User: The target is a bacterial toxin. Where does this 82-residue minibinder sit on it?

Target: MNRFRLSPEAVQDITAIWTYIAQDNVSMARRVRLELLAVCRRLSQNPGIGHRREDLTDKPVRFFPVYSYLIIYNPDTEPLEIVRVLHGSQNIPRLLE

Starting binder: SAKAPIATMKNFISTLRATVKDYPSKRKINEARETVAAARKEFLKLKEKFKDIDDPELKKLIAFAEELIENFEELLALVPDN

This is the structural model for those sequences.
């Protein structure tokens, strides 16, 4: 019943994360991808558990941390839209423009 | 020698990454899925062609390519069709 969808940009985000890790450890890269997707499913079941960051963006999105990454999603969507999956060190305001 | 098979696999990986990167919109997502499906078919041919070559770098590239295809197969299934 509760489901999520990935934006095309989120597919590229997760692929980049996977690729970076897989250069050294393909098994770990697979585990990180699976954990990111498992958290996306959890968020689809309870969209309110993430946090707004008005200091970073005016867009209607919430943030939820997984490892050093942030899942950025629109809580008012069904299926839940995963907008981006970014590393916390990235220029998040620019990447959300 | 394994030089040519290694170059083939590096080119396959690079081409797949570049091709899928160019599909950022919903309208192009079905083209991305078709590209990944075609890549799976080509990969299976390359895997069979190179199955008897005992080269550690080639084996790592084949494993990486398979996991990259699986990554796109799994993730693109989660993008809406329209």
């Amino acid at each position: 019943m509760n489901r999520f969808r990935l934006s095309p940009e989120a597919v590229q985000d997760i692929t980049a994360i996977w690729t970076y890790i897989a250069q050294d450890n393909v098994s770990m890269a697979r585990r990180v991808r699976l954990e990111l997707l498992a958290v996306c499913r959890r968020l689809s079941q309870n969209p309110g558990i993430g946090h707004r960051r008005e200091d970073l963006t005016d867009k209607p999105v919430r943030f939820f941390p997984v490892y050093s990454y942030l899942i950025i999603y629109n809580p008012d969507t069904e299926p839940l839209e995963i907008v981006r999956v970014l590393h916390g060190s990235q220029n998040i305001p620019r990447l959300l423009e | 020698s394994a030089k040519a098979p290694i170059a083939t696999m590096k080119n396959f990986i690079s081409t797949l990454r570049a091709t899928v990167k160019d599909y950022p919109s919903k309208r192009k997502i079905n083209e991305a899925r078709e590209t990944v499906a075609a890549a799976r078919k080509e990969f299976l041919k390359l895997k069979e062609k190179f199955k008897d070559i005992d080269d550690p770098e080639l084996k790592k590239l084949i494993a990486f390519a398979e996991e990259l295809i699986e990554n796109f197969e799994e993730l693109l299934a989660l993008v809406p069709d329209n």

Expert: It covers a target strand, Phe4 to Leu6, and a helical surface running from Pro8 to Leu37. The site offers hydrophobic patches around Leu6 and Trp18, with the positive Arg30 and Arg33 alongside. The binder's third helix makes most of the contacts. None of these binders has been made or assayed, so all structures and effects on binding are predictions.

User: What does E67W do?

Expert: Binder Glu67, in helix 3, lies against target Trp18 and Val26 and forms a salt bridge with Arg30. The mutation is expected to reduce affinity, so the start remains the working design. Tryptophan reaches target Thr19, Ala22 and Ala29, but the bridge disappears and binder Phe64 and Leu68 lose Trp18. The large ring probably displaces its neighbours.

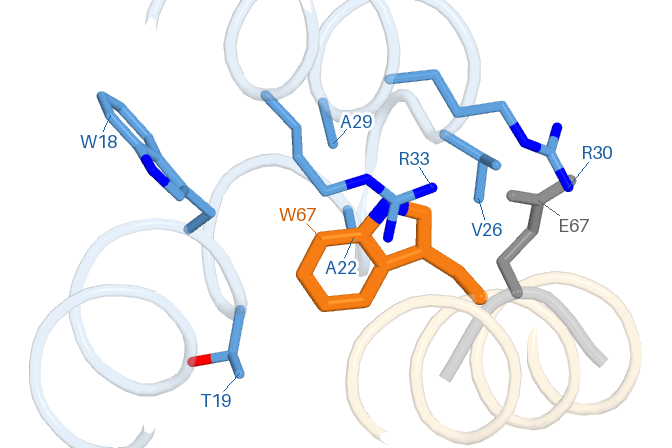
E67W near target Trp18, Val26 and Arg30, with the old side chain gray, the new one orange and target residues blue. Dashes in these pictures mark polar contacts in a single prediction; the text goes by what most predictions agree on, which may be fewer bonds.

User: And E74D?

Expert: Binder Glu74, also in helix 3, pairs with target Arg33. Shortening it is expected to leave affinity about the same, and the mutation is not kept. Aspartate makes the same salt bridge, which suggests some tolerance in reach.

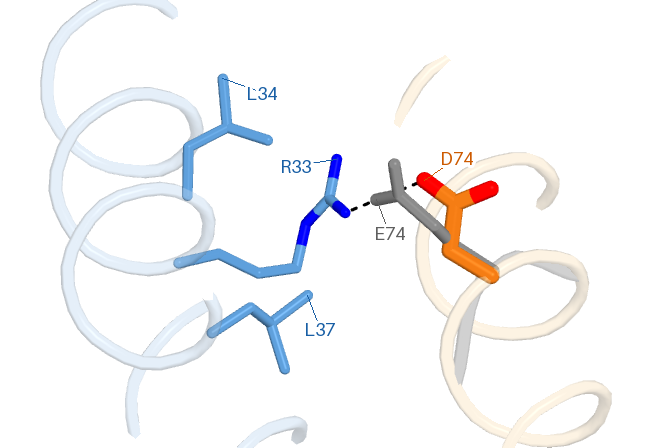
E74D beside target Arg33, Leu34 and Leu37.

User: What about N71S?

Expert: In helix 3, binder Asn71 hydrogen-bonds to target Thr15 and rests against Arg33. Serine is expected to reduce affinity and is set aside. It still touches Arg33 but seems too short to reach Thr15. A backbone hydrogen bond between binder Val20 and target Gln12 also goes.

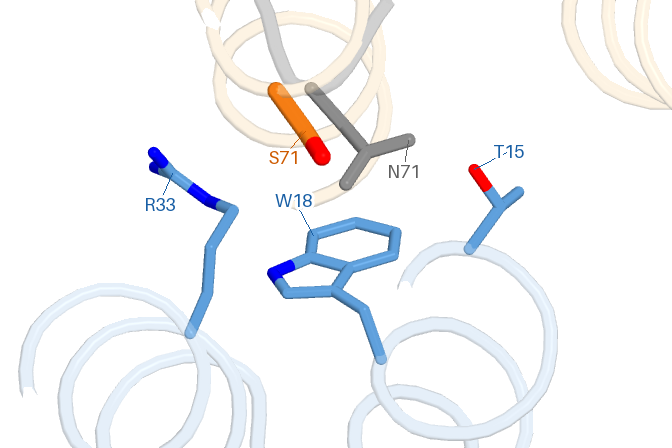
N71S among target Thr15, Trp18 and Arg33.

User: How does K60F fare?

Expert: Binder Lys60, earlier in helix 3, has no lasting contact with the target. This mutation is expected to enhance affinity and enters the working design. The ring meets target Val26, while binder Tyr23 gains contact with target Pro8. Replacing a charged side chain plausibly extends the hydrophobic face.

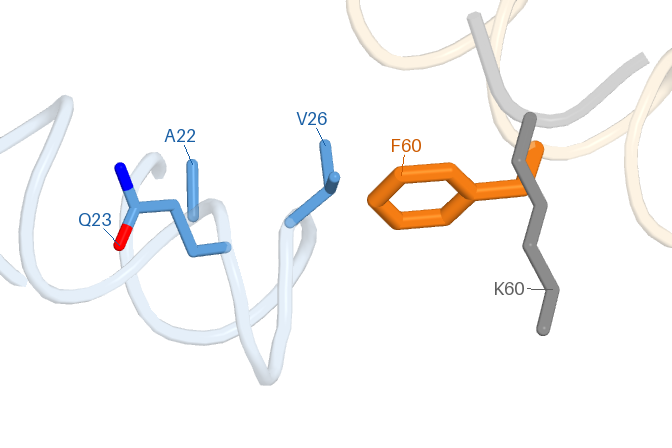
K60F near target Ala22, Gln23 and Val26.

User: What happens with F64V?

Expert: One turn along, binder Phe64 covers target Trp18, Ala22 and Val26. Valine is expected to reduce affinity, so phenylalanine stays. The smaller side chain only grazes Trp18 and Val26, probably leaving this patch poorly filled.

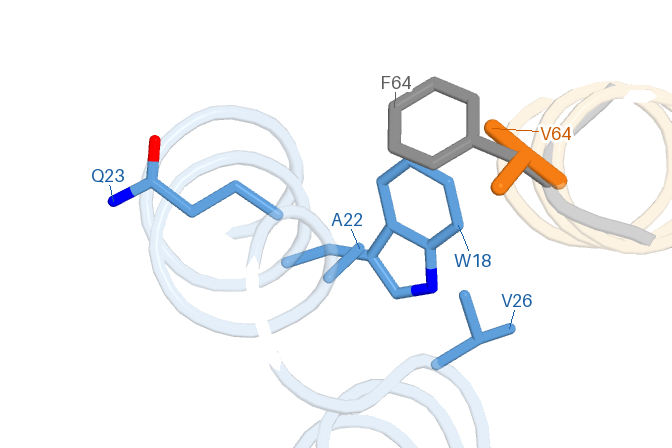
F64V facing target Trp18, Ala22 and Val26.

User: And L78I?

Expert: Binder Leu78, at the end of helix 3, contacts target Phe4 and Leu6 and shares a backbone-to-backbone hydrogen bond with Leu6. The swap is expected to reduce affinity and is dropped. Isoleucine keeps those interactions and adds target Arg5 and Leu37, so the contacts do not explain the result. Branching close to the backbone may fit less comfortably here.

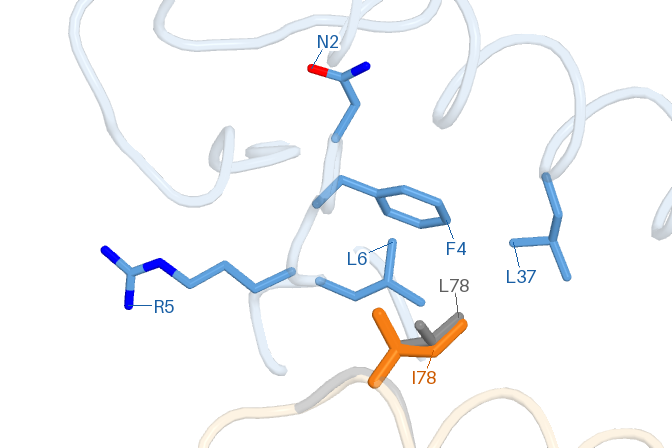
L78I beside target Phe4, Arg5, Leu6 and Leu37.

User: What does V79F do?

Expert: Binder Val79, in the loop after helix 3, lightly brushes target Leu6 and Val11. Phenylalanine is expected to reduce affinity greatly and is rejected. The mutant cannot be placed reliably on the target, so its contacts are unknown. There may be too little room for a ring.

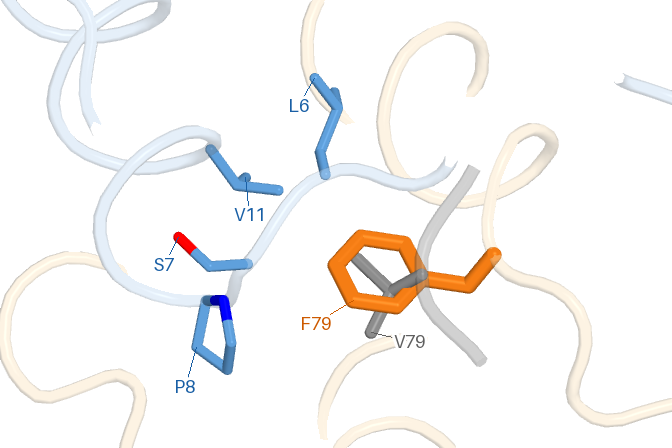
V79F near target Leu6, Pro8 and Val11.

User: How about N71R?

Expert: Binder Asn71 still bonds to target Thr15 and touches Arg33. Arginine is expected to reduce affinity sharply, so the working design stands. No dependable binding arrangement emerges. A long, positive side chain might crowd the interface and repel Arg33.

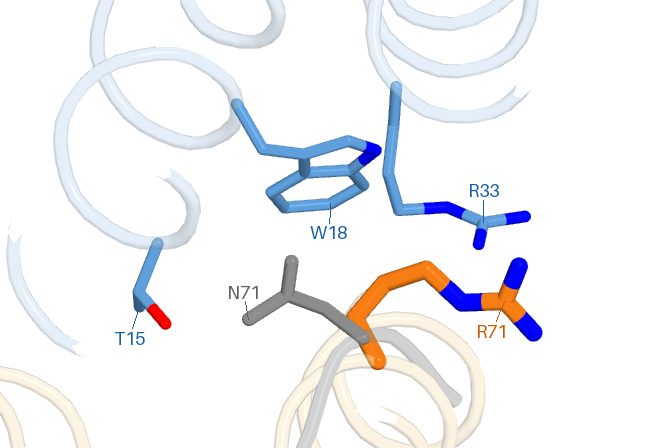
N71R with target Thr15, Trp18 and Arg33.

User: And E67G?

Expert: In the working design, binder Glu67 touches target Trp18 and Val26 and bridges to Arg30 and Arg33. Removing its side chain is expected to enhance affinity, making the working design K60F+E67G. Glycine itself hardly meets the target, but binder Asn71 gains contact with Trp18 and a hydrogen bond to Arg33, and binder Leu75 also reaches Arg33. Binder Phe60 and Glu74 lose target Val26 and Leu37, respectively. The freed space may let the helix settle better, consistent with the setback from bulky tryptophan.

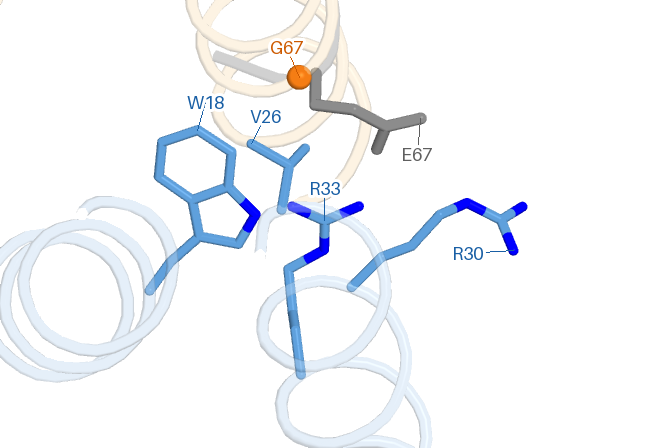
E67G facing target Trp18, Val26, Arg30 and Arg33.

User: What comes of L78Y?

Expert: Binder Leu78 now lies against target Phe4, Leu6 and Leu37, with its backbone bond intact. Little change in affinity is expected, and leucine stays. Tyrosine preserves all this and hydrogen-bonds to target Arg41, a bond that may merely replace one with water.

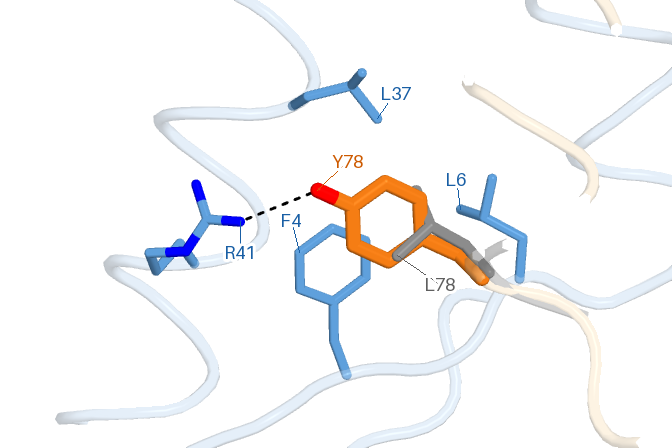
L78Y among target Phe4, Leu6, Leu37 and Arg41.

User: What about R17L?

Expert: Binder Arg17, in helix 1, only skims target Thr19. Affinity is expected to hold steady, and the mutant is not carried forward. Leucine finds no consistent partner, suggesting that this position is peripheral.

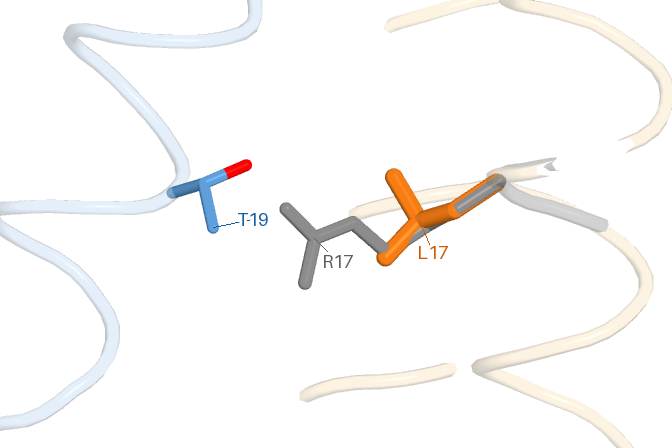
R17L near target Thr19.

User: And L68Y?

Expert: Binder Leu68, in helix 3, leans on target Trp18. Tyrosine is expected to give similar affinity and is not adopted. It keeps Trp18 and adds target Thr15, and further contacts appear elsewhere, including binder Phe72 with target Val11. Why these additions bring no benefit is unclear.

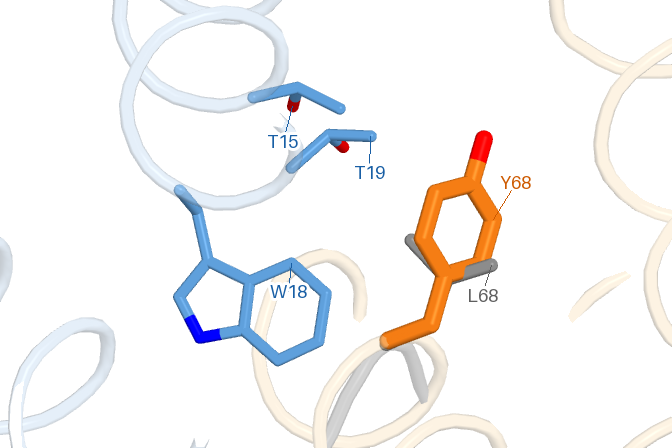
L68Y beside target Thr15, Trp18 and Thr19.

User: How does Y23F fare?

Expert: Binder Tyr23, in helix 1, touches target Pro8 and Val11. No real shift in affinity is expected, so tyrosine remains. Phenylalanine retains Pro8 but loses Val11, implying that neither that contact nor the hydroxyl contributes much.

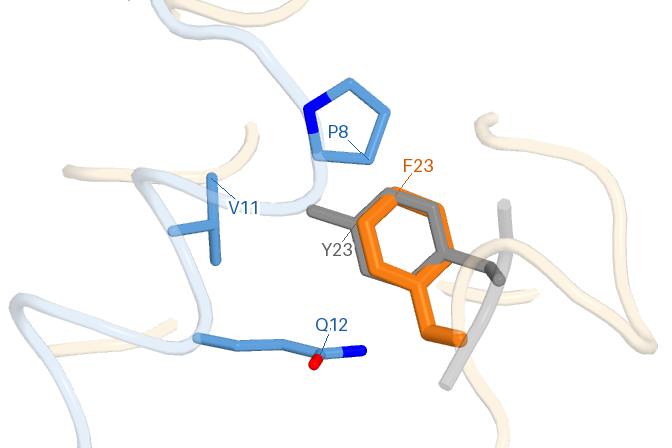
Y23F near target Pro8, Val11 and Gln12.

User: What happens with E74Q?

Expert: Binder Glu74 still has its salt bridge to target Arg33. The mutation is expected to leave affinity essentially unchanged and is passed over. Glutamine hydrogen-bonds to Arg33 instead. Taken with aspartate, this suggests that a polar partner suffices, charged or not.

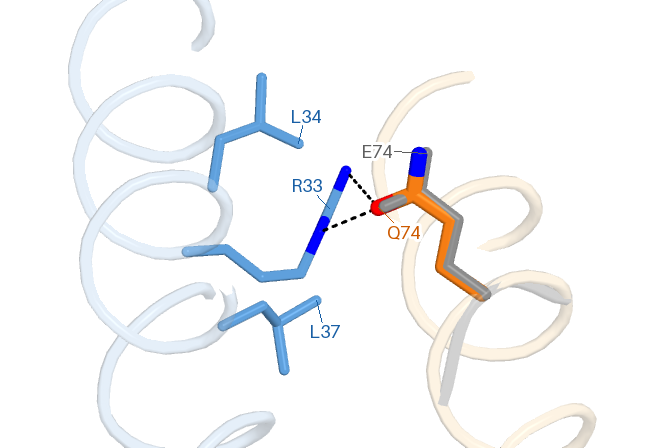
E74Q with target Arg33, Leu34 and Leu37.

User: And N71L?

Expert: Binder Asn71 now hydrogen-bonds to target Thr15 and Arg33 and touches Trp18. Expected affinity is about level, so asparagine is retained. Leucine fits against the same residues without hydrogen bonds, and binder Phe60 regains target Val26. Packing apparently can replace the polar interactions. Given serine and arginine, both tried before E67G, medium size seems the common requirement.

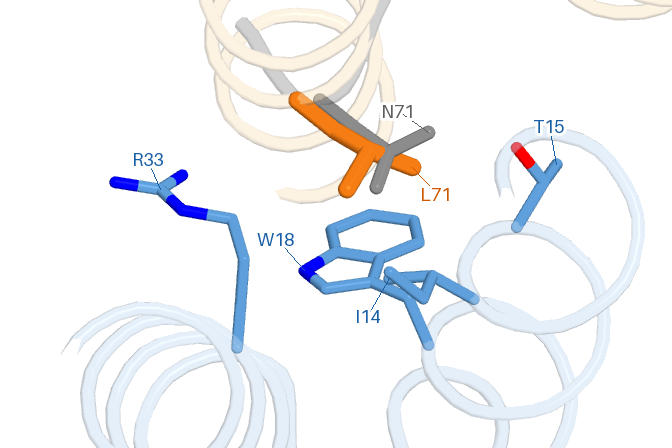
N71L among target Ile14, Thr15, Trp18 and Arg33.

User: What does F60V do?

Expert: Binder Phe60 currently rests on target Gln23. Valine is expected to make little difference to affinity and is not kept. It has no persistent target contact, but binder Phe64 picks up Gln23. The earlier gain may therefore owe something to removing lysine, or the ring may matter less once Gly67 is present.

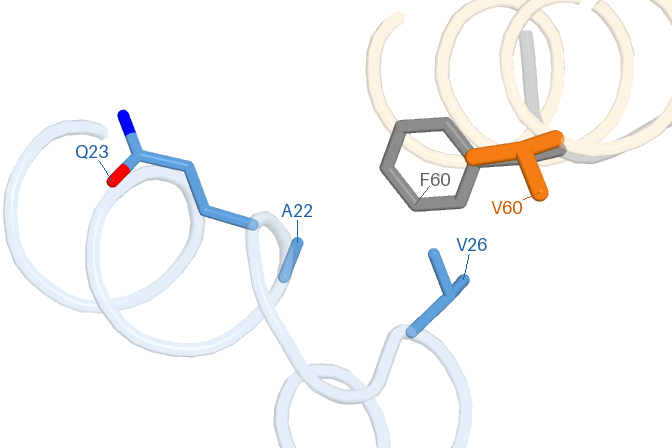
F60V near target Ala22, Gln23 and Val26.

User: How about L78K?

Expert: Binder Leu78 contacts target Phe4, Leu6 and Leu37. With lysine, affinity is expected to stay much the same, and the working design is unaltered. Lysine keeps Phe4, Leu6 and the backbone bond, though it loses Leu37 and approaches the positive target Arg41. Its hydrocarbon stem probably stands in for leucine. Like leucine and tyrosine, it lacks isoleucine's branch next to the backbone.

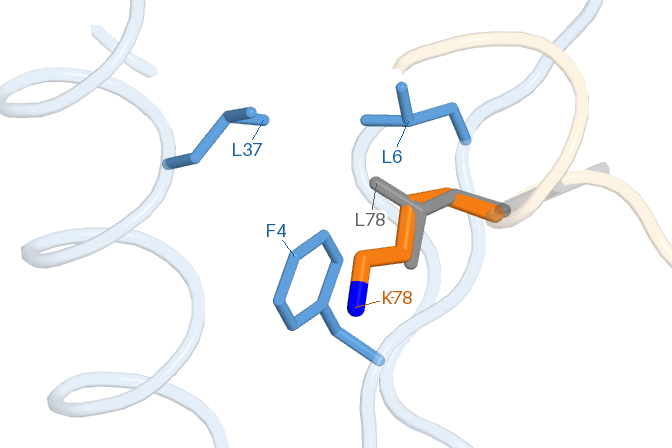
L78K beside target Phe4, Leu6 and Leu37.

User: And P24V?

Expert: Binder Pro24, in helix 1, makes only glancing contact with target Pro8. Valine is expected to enhance affinity and joins the working design. It sits against target Pro8 and Gln12, while binder Arg27 gains contact with Pro8 and a salt bridge to target Glu9. Binder Val20 loses its backbone bond to Gln12. Replacing proline may relax the helix and bring the following loop into reach.

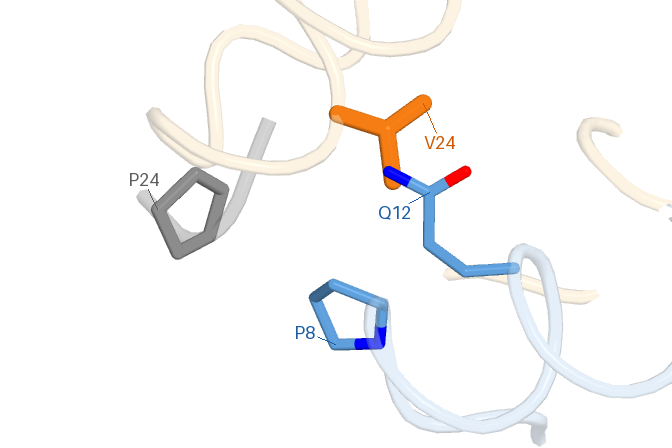
P24V near target Pro8 and Gln12, with the old binder overlaid on the new pose.

User: Which design comes out best, and what does this target want?

Expert: P24V+K60F+E67G ranks best. Together these mutations are expected to enhance affinity greatly over the start, and the interface is modelled with confidence.

Final binder: SAKAPIATMKNFISTLRATVKDYVSKRKINEARETVAAARKEFLKLKEKFKDIDDPELKFLIAFAEGLIENFEELLALVPDN

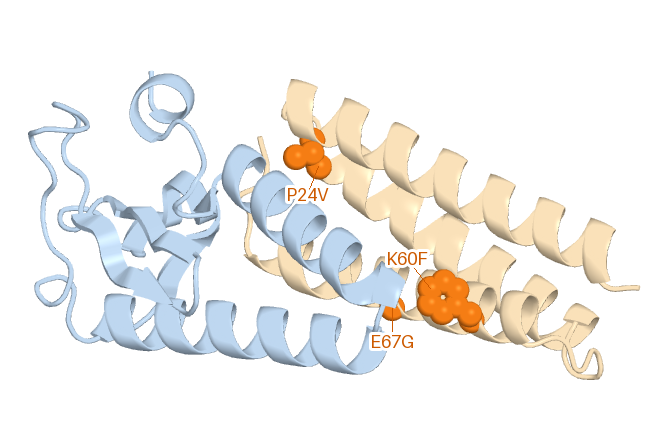
The whole final complex, with the target pale blue, the binder pale orange and side chains that differ from the start as orange spheres.

The predictions favor a largely hydrophobic face on binder helix 3. Phe64 supplies a large ring over target Trp18, Ala22 and Val26, supported by leucine or tyrosine at binder position 68. Binder Leu75 contacts target Leu6, Val11, Ile14 and Leu37, and binder Phe72 meets target Thr15, although neither position is varied here. Binder position 78 joins the target strand through its backbone and accepts leucine, tyrosine or lysine.

Around that core, the favored binder has glycine at 67, a medium-sized asparagine or leucine at 71, and a nonpolar residue at 60. Polar side chains face the target's arginines: binder Glu70 pairs with Arg30 and Arg33, and position 74 can be acidic or neutral. On helix 1, valine at 24 is preferred to proline against target Pro8 and Gln12.

The predictions argue against tryptophan at binder position 67, shrinking Phe64 to valine, serine or arginine at 71, isoleucine at 78 and a bulky ring at 79. Extra contacts alone are a poor guide, since a side chain's effect on its neighbours can matter as much as what it touches.